Mutations in a minibinder modelled against hemerythrin

A phenylalanine in the N-terminal loop of hemerythrin sits beside a helical surface where hydrophobic side chains neighbour acidic ones. This site was the target of an 87-residue minibinder. All structures and outcomes below were computed, and none was tested experimentally.

Target sequence: MPFDFKWKEEYSMHVQEIDQQHKKMIGMISDLFDSINKKDTKEKLGGILDELIKYAGYHFATEEKYFVLFNYENTEEHINEHHKFTAKVLDLQKKYLNHEIEISFELIDFLEDWLLYHLLESDKKYIKCFTEHGLK

Starting binder: DEEVEEYLEAMEDLGEELIILNAAEEVFEVFIKFENGEITLKEVVERLKDIKDTGKPPETPEEIRHNAEYTVYLFRRFFKYVKRKNQ

A model of the two together, with the target as the first chain:
């Protein structure tokens, strides 16, 4: 686990578009962490979470577009992982808006764990497919 | 590694003592130094003991909760890091 929420070379998929999107997501998690640590308002915390959820959807759509275009063999499994993450964070957002939970370091821990799994385990599997089809 | 496990066990005990102190930023810096290769795991334990011995509790209930949550997060993340590197 990195302690500084910074991009590391081992996170690269060797595809510029994908790496830029992953860098953006790391930055959004870092923004949420900083906001929690500064004890920012519920509105600001909720806004950062909302932006992260929307960007994750955009990023997943980018990956899924290429899965279909290139007939990636693990498309179904990978899309299912995206759906599980999306369902989880939308449920947390709903509970937060309903005042049932607070945004805290526990959420940061979840987001970091999931993103590292996404980068280091799940996404690594598609590198060969994407690069063989000409993505750079 | 049996030596790594012994240090991690000592750190669990220190963590319970540190969560009630206003020390999370100091703990963070110690963990970063280890990740950067600047200190050994033994030195992490020694520096955490120093922080424990000189730390002061936060002044308000809100600060106590915040520092405890932050410290728990830092230790949990650090244990994951060390265990991954020893695989």
């Amino acid at each position: 686990m990195p302690f500084d929420f910074k991009w590391k070379e081992e996170y690269s998929m060797h595809v510029q578009e994908i790496d830029q999107q992953h860098k953006k997501m790391i930055g959004m998690i870092s923004d949420l962490f900083d906001s929690i640590n500064k004890k920012d308002t519920k509105e600001k915390l909720g806004g950062i979470l909302d932006e992260l959820i929307k960007y994750a959807g955009y990023h997943f759509a980018t990956e899924e577009k290429y899965f279909v275009l290139f007939n990636y063999e693990n498309t179904e499994e990978h899309i299912n992982e995206h759906h599980k993450f999306t369902a989880k964070v939308l449920d947390l957002q709903k509970k937060y808006l309903n005042h049932e939970i607070e945004i805290s370091f526990e959420l940061i821990d979840f987001l970091e764990d999931w993103l590292l799994y996404h980068l280091l385990e799940s996404d690594k599997k598609y590198i060969k497919c994407f690069t063989e089809h000409g993505l750079k | 590694d049996e030596e790594v496990e012994e240090y991690l066990e000592a750190m669990e005990d220190l963590g319970e003592e540190l969560i009630i102190l206003n020390a999370a930023e100091e703990v963070f810096e110690v963990f970063i130094k280890f990740e950067n290769g600047e200190i050994t795991l033994k030195e992490v334990v020694e520096r955490l003991k120093d922080i424990k011995d000189t730390g002061k509790p936060p002044e308000t209930p809100e600060e106590i909760r915040h520092n405890a949550e932050y410290t728990v997060y830092l230790f949990r993340r650090f244990f994951k890091y060390v265990k991954r590197k020893n695989q």

Initially, the binder's Phe28, on helix 2, lay against the target's Phe3, while helix 4 ran from the target's Asn37 past Phe105 to Asp109, Glu112 and Asp113. Each round mutated the best binder so far, termed the parent sequence.

(1) Mutating phenylalanine 28 to leucine and lysine 80 to glutamate made predicted binding much weaker. Phe28 had rested on the target's Phe3, and Lys80, on helix 4, had formed salt bridges with its Asp109 and Asp113. The variant could not be placed reliably. Charge repulsion was a plausible cause, although this round did not separate the mutations.

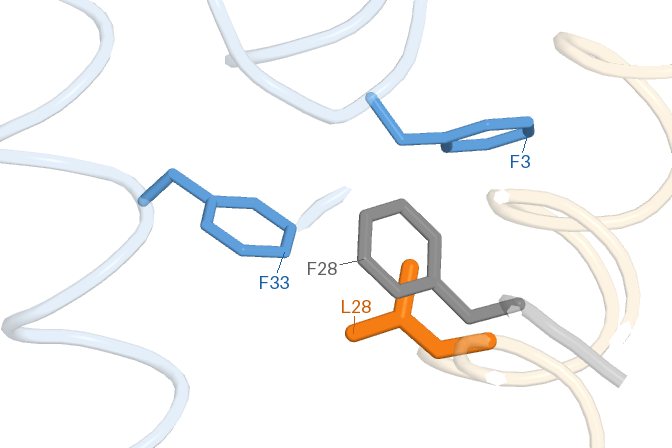
Phenylalanine 28 to leucine near the target's Phe3 and Phe33, with the old side chain gray, the new one orange and target residues blue. Each close-up shows one of several predicted models, with close polar atoms joined by dashes; the discussion ignores those that don't recur across predictions.

(2) With glutamate 69 to tryptophan, on helix 4, the modelled interface deteriorated. The glutamate had only grazed the target's Ser104 and Phe105, and the variant had no dependable binding position. So marginal a contact explained little, though the bulky indole may have been hard to accommodate.

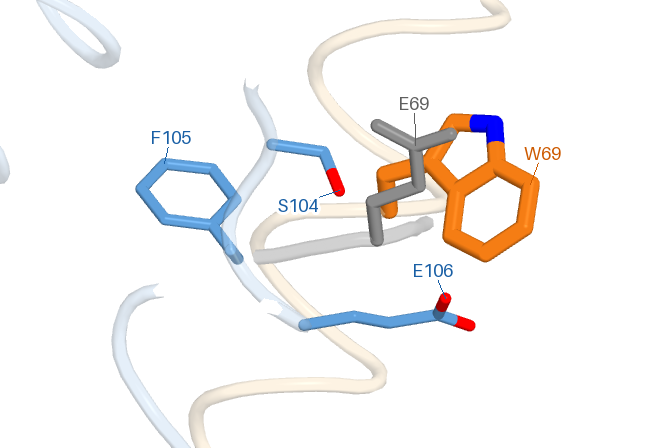
Glutamate 69 to tryptophan beside the target's Ser104, Phe105 and Glu106.

(3) Arginine 77 to isoleucine, also on helix 4, weakened predicted binding. The arginine had lain against the target's Phe3 while forming a salt bridge with Glu112. A short, uncharged side chain presumably could not serve both, and the variant's placement became uncertain.

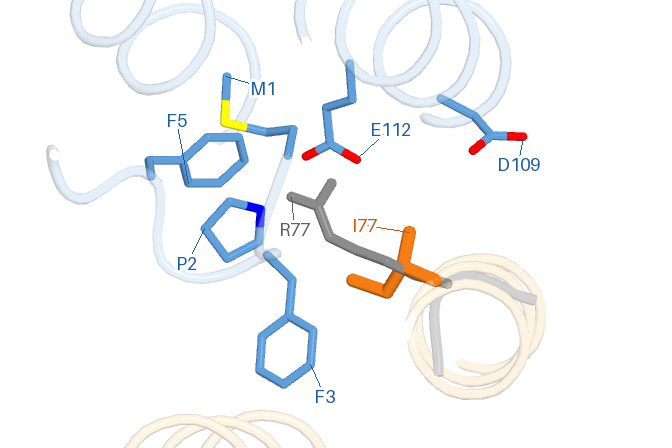
Arginine 77 to isoleucine near the target's Phe3, Asp109 and Glu112.

(4) The modelled interface improved on mutating glutamate 69 to serine and tyrosine 70 to lysine, and both were carried forward. Ser69 remained peripheral. Tyr70 had contacted the target's Phe33, Asn37 and Phe105; the lysine gave up Phe33, stayed against Phe105 and hydrogen-bonded to Asn37, while the binder's His66 lost its own bond to that residue. Lysine's hydrocarbon stem and polar tip seemed suited to this mixed surface, but neither mutation could be credited alone.

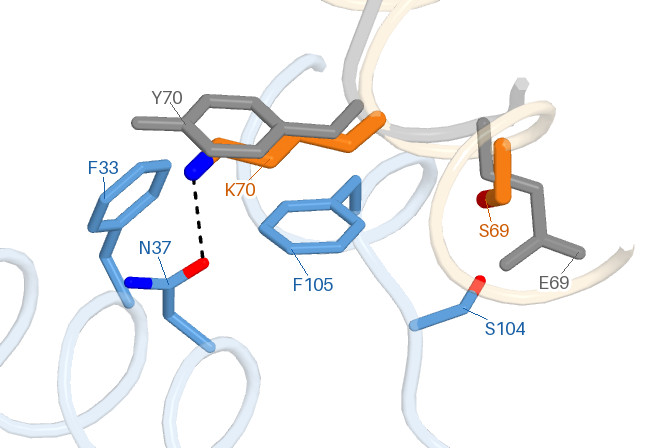
Tyrosine 70 to lysine and glutamate 69 to serine, with the target's Phe33, Asn37, Ser104 and Phe105.

(5) Asparagine 36 to aspartate, together with histidine 66 to phenylalanine, gave weaker predicted binding. Position 36, on helix 2, had no persistent target contact in either form. On helix 4, Phe66 kept the histidine's contacts with the target's Asn37, Lys39 and Phe105 and added Ile36. However, the binder's Phe31 and Glu35 came away from the target's Phe3, which may have outweighed that gain.

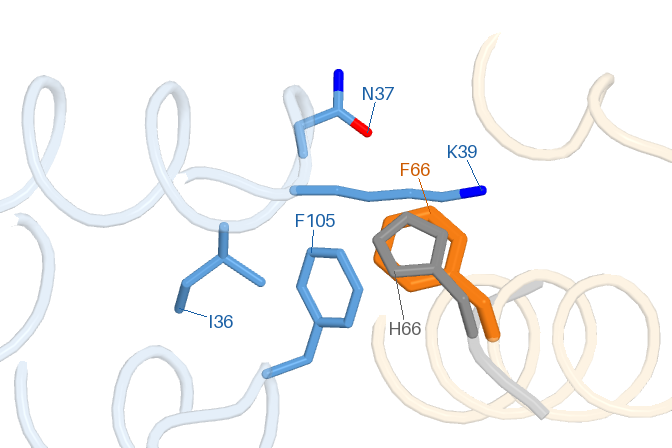
Histidine 66 to phenylalanine among the target's Ile36, Asn37, Lys39 and Phe105.

(6) Phenylalanine 28 to arginine made predicted binding much stronger and entered the parent sequence. By this stage the phenylalanine had been only brushing the target's Phe3. Arginine hydrogen-bonded to the Phe3 backbone and lay against Phe33, probably helping to secure the loop beside the helical surface. The binder's His66 also gained a hydrogen bond to the target's Asn37 backbone, and Lys80 settled against Asp113.

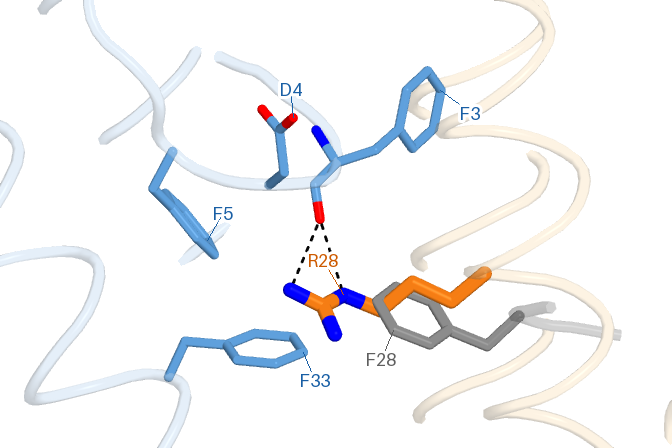
Phenylalanine 28 to arginine beside the target's Phe3, Asp4, Phe5 and Phe33.

(7) After mutation of tyrosine 73 to arginine, the modelled interface deteriorated sharply. From the middle of helix 4, the tyrosine had contacted the target's Phe33, Phe105, Ile108, Asp109 and Glu112, with hydrogen bonds to Glu112 and the Pro2 backbone. The variant found no reliable placement, suggesting that a positive charge near the acids could not replace a ring in this partly hydrophobic hollow.

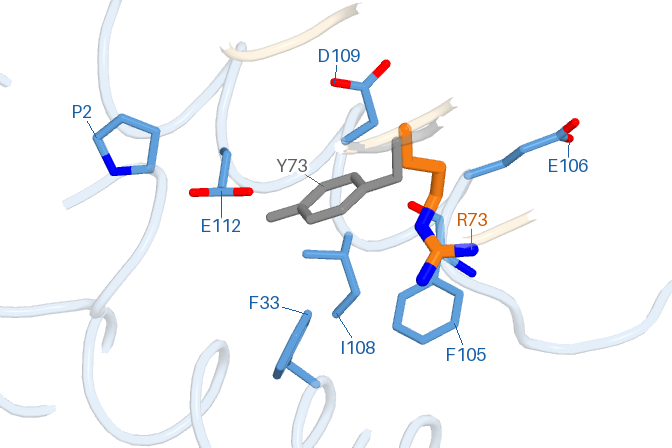
Tyrosine 73 to arginine, overlaid on the parent's pose, with the target's Phe33, Phe105, Ile108, Asp109 and Glu112.

(8) Phenylalanine 31 to valine, on helix 2, greatly weakened predicted binding. The ring had rested against the target's Phe3, whereas valine made no lasting contact, and the binder's Phe78 lost Phe3 too. Valine was probably too short to help enclose that aromatic side chain.

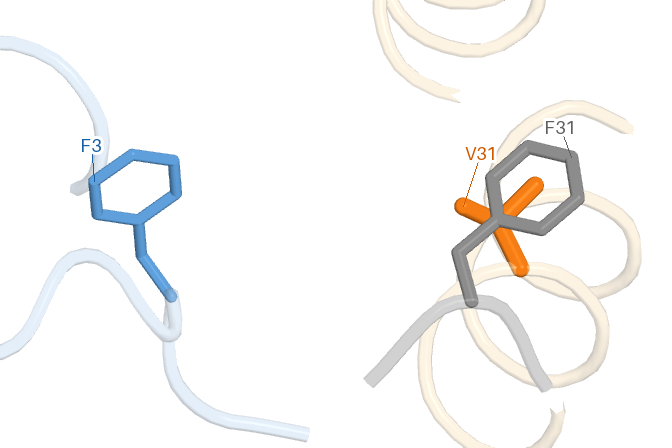
Phenylalanine 31 to valine next to the target's Phe3.

(9) Glutamate 35 to isoleucine left the modelled interface essentially unchanged and was not retained. This helix 2 glutamate had contacted the target's Pro2 and Phe3, hydrogen-bonded to the Met1 backbone and formed a salt bridge with Lys8. Isoleucine kept only Phe3, and the binder's Arg77 lost a hydrogen bond to the target's Asp109 backbone. Removing a negative charge close to the target's Asp4 may have offset these losses.

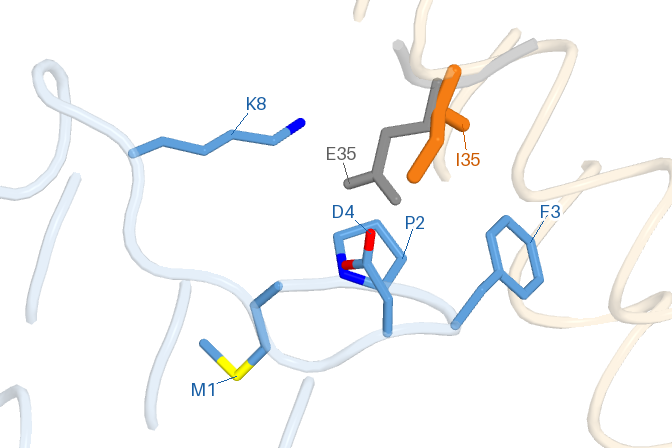
Glutamate 35 to isoleucine with the target's Met1, Pro2, Phe3, Asp4 and Lys8.

(10) Predicted binding was far weaker with glutamate 63 to proline and arginine 84 to glutamate. At opposite ends of helix 4, Glu63 had scarcely reached the target's Lys39, and Arg84 its Leu116 and Leu120. Those faint contacts did not explain why the variant lacked a trustworthy pose. Proline may have disturbed the helix, or glutamate been repelled by the acidic surface.

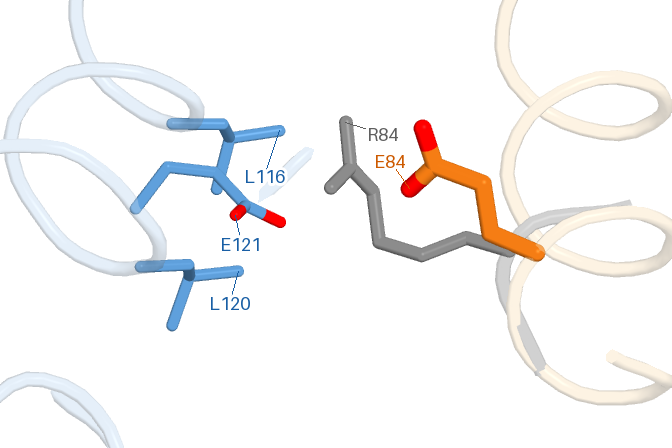
Arginine 84 to glutamate, overlaid on the parent's pose, near the target's Leu116, Leu120 and Glu121.

(11) Isoleucine 32 to tryptophan with leucine 74 to tyrosine caused a large deterioration of the modelled interface. Ile32, on helix 2, had lain against the target's Phe3 and Asp4, but tryptophan made no stable contact. Position 74, on helix 4, went from grazing Phe3 to resting on Phe33. The binder shifted, perhaps to accommodate the larger rings. Its Arg77 and Tyr81 gained loop contacts, but Arg28 lost its hold on the target's Phe3 and Phe33, and Phe31 left Phe3.

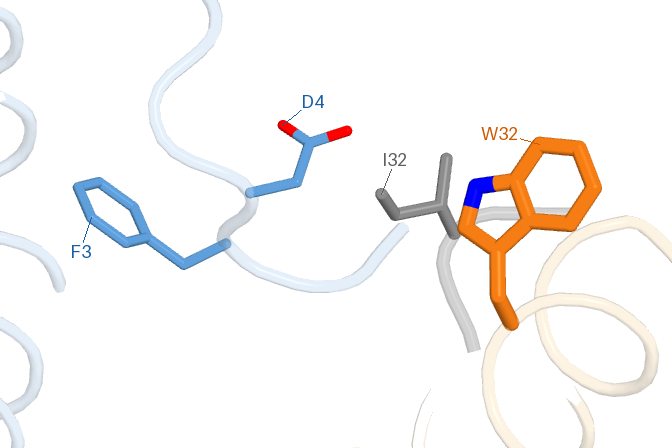
Isoleucine 32 to tryptophan beside the target's Phe3 and Asp4.

(12) Isoleucine 32 to valine made little difference to predicted binding, so the parent sequence stood. Valine, similarly branched and aliphatic, preserved the contacts with the target's Phe3 and Asp4. The binder's Glu35 and Tyr81 also reached the target's Met1 and Pro2, respectively, without evident benefit.

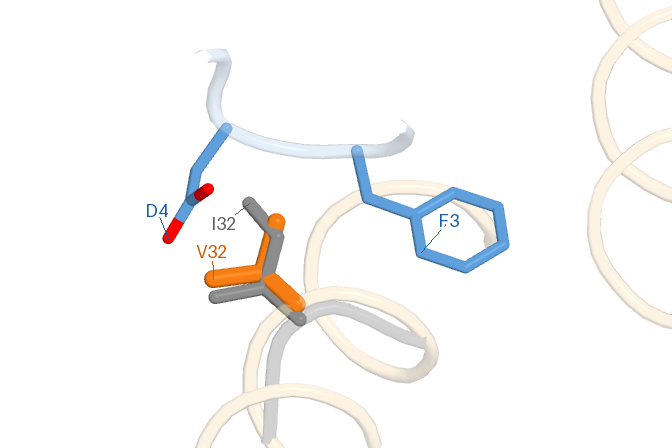
Isoleucine 32 to valine beside the target's Phe3 and Asp4.

(13) Histidine 66 to phenylalanine, now alone, improved the modelled interface and was carried forward. The ring gave up the hydrogen bond to the target's Asn37 backbone but added Ile36 to its contacts with Asn37, Lys39 and Phe105, suggesting a preference for nonpolar bulk here. The binder's Glu35, Tyr81 and Arg84 gained the target's Met1, Pro2 and Leu120, respectively, although Arg77 lost its salt bridge with Glu112. The contrast with round 5 could reflect either the binder's Asp36 in that variant or the arrival of Arg28 since.

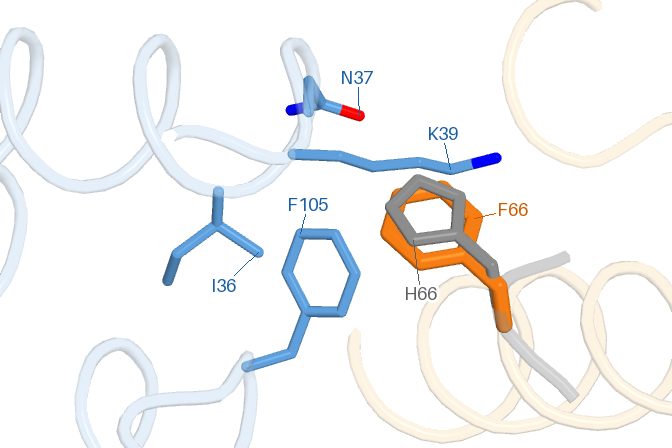
Histidine 66 to phenylalanine with the target's Ile36, Asn37, Lys39 and Phe105.

(14) Combining arginine 28 to tyrosine with isoleucine 32 to valine left predicted binding much weaker. Tyr28 still met the target's Phe33 but lacked the bond to the Phe3 backbone, and Val32 lost contact with the loop. The binder's Glu35 parted from the target's Met1 and Lys8, though Arg77 regained its salt bridge with Glu112. Since valine had been tolerated earlier, tyrosine was the likelier cause.

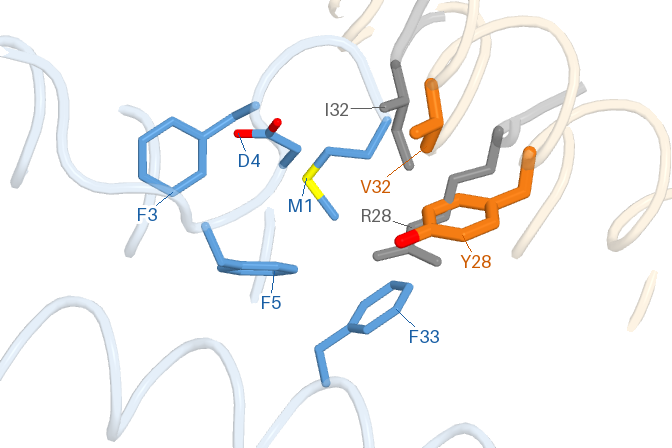
Arginine 28 to tyrosine and isoleucine 32 to valine near the target's Phe3, Asp4 and Phe33.

(15) The modelled interface deteriorated markedly with arginine 28 to lysine. Lysine preserved the charge and the contact with the target's Phe33, but not the hydrogen bond to the Phe3 backbone, and the binder's Tyr81 left Phe3. Arginine's longer reach and guanidinium group therefore seemed to supply something that charge alone could not.

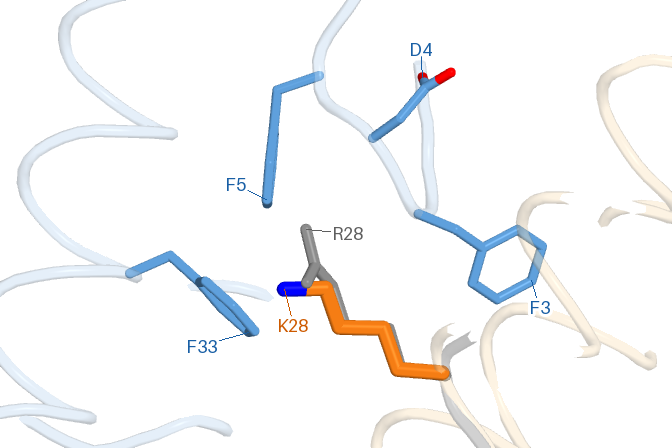
Arginine 28 to lysine beside the target's Phe3, Asp4, Phe5 and Phe33.

(16) Isoleucine 32 to phenylalanine produced far weaker predicted binding. The ring kept the target's Asp4 but lost Phe3. The binder's Leu74 and Arg77 made new loop contacts, while Glu35 detached from the target's Met1. As with tryptophan, a large aromatic side chain appeared to disturb the loop's fit.

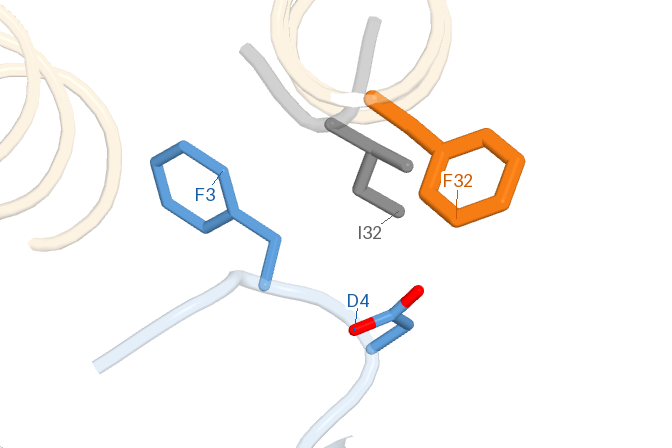
Isoleucine 32 to phenylalanine beside the target's Phe3 and Asp4.

(17) Lysine 80 to glutamate, by itself, severely degraded the modelled interface. The lysine had formed salt bridges with the target's Asp109 and Asp113, and the variant had no credible docked position. Placing a carboxylate against these acids probably turned attraction into repulsion, which could also account for round 1.

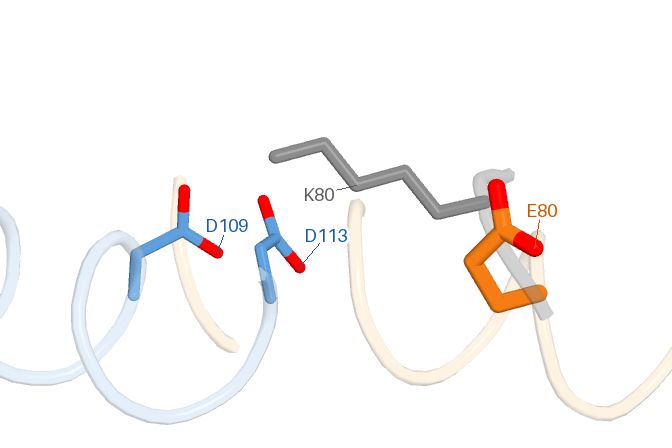
Lysine 80 to glutamate facing the target's Asp109 and Asp113.

(18) With arginine 28 to tyrosine alone, predicted binding was much weaker. Tyrosine lay against the target's Phe3 and Phe33 but made no bond to the Phe3 backbone. The binder's Leu74 gained Phe3 and Arg77 paired with Glu112, yet Glu35 again lost Met1 and Lys8. Aromatic contact apparently could not replace the backbone bond, and tyrosine alone could explain round 14.

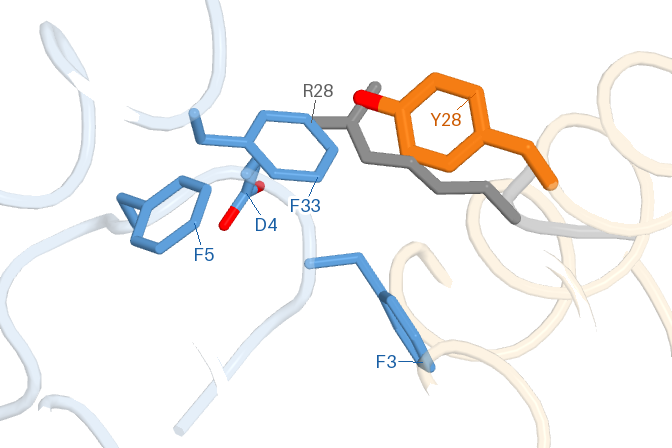
Arginine 28 to tyrosine beside the target's Phe3, Asp4, Phe5 and Phe33.

The best design emerged from round 13 and carried Arg28, Phe66, Ser69 and Lys70. Its interface was predicted with confidence and was much improved over the starting one.

Final binder: DEEVEEYLEAMEDLGEELIILNAAEEVREVFIKFENGEITLKEVVERLKDIKDTGKPPETPEEIRFNASKTVYLFRRFFKYVKRKNQ

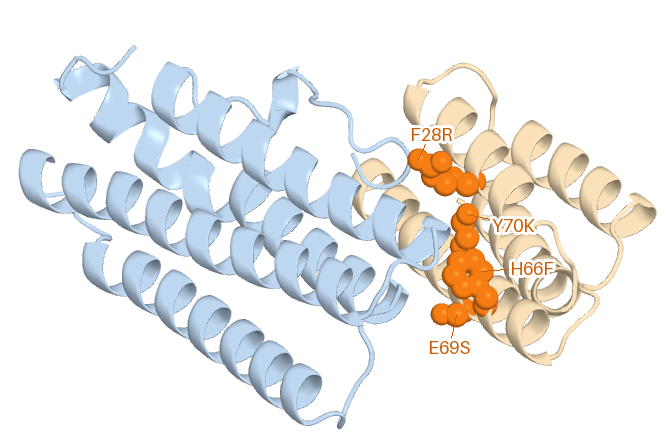
The final complex, with the target pale blue, the binder pale orange and side chains differing from the start shown as orange spheres.

Overall, the predictions favored a binder that held both the target's N-terminal loop and its adjoining helices. Around the target's Phe3, they favored arginine at binder position 28 to reach the backbone, a phenylalanine ring at 31 and a modest branched side chain at 32, with Phe78 and Tyr81 completing the enclosure; position 35 accepted glutamate or isoleucine. Along helix 4, they favored phenylalanine at 66 against the target's Ile36 and Phe105, tyrosine at 73 between hydrophobic and acidic residues, and positive side chains at 77 and 80 facing Asp109 and Asp113. Lys70 was favored only as tested, alongside Ser69. The changes to avoid, by these predictions, were lysine or aromatic rings at 28, a shortened side chain at 31, bulky rings at 32 or 69, arginine at 73, and loss or reversal of the positive charge opposite the target's acidic patch.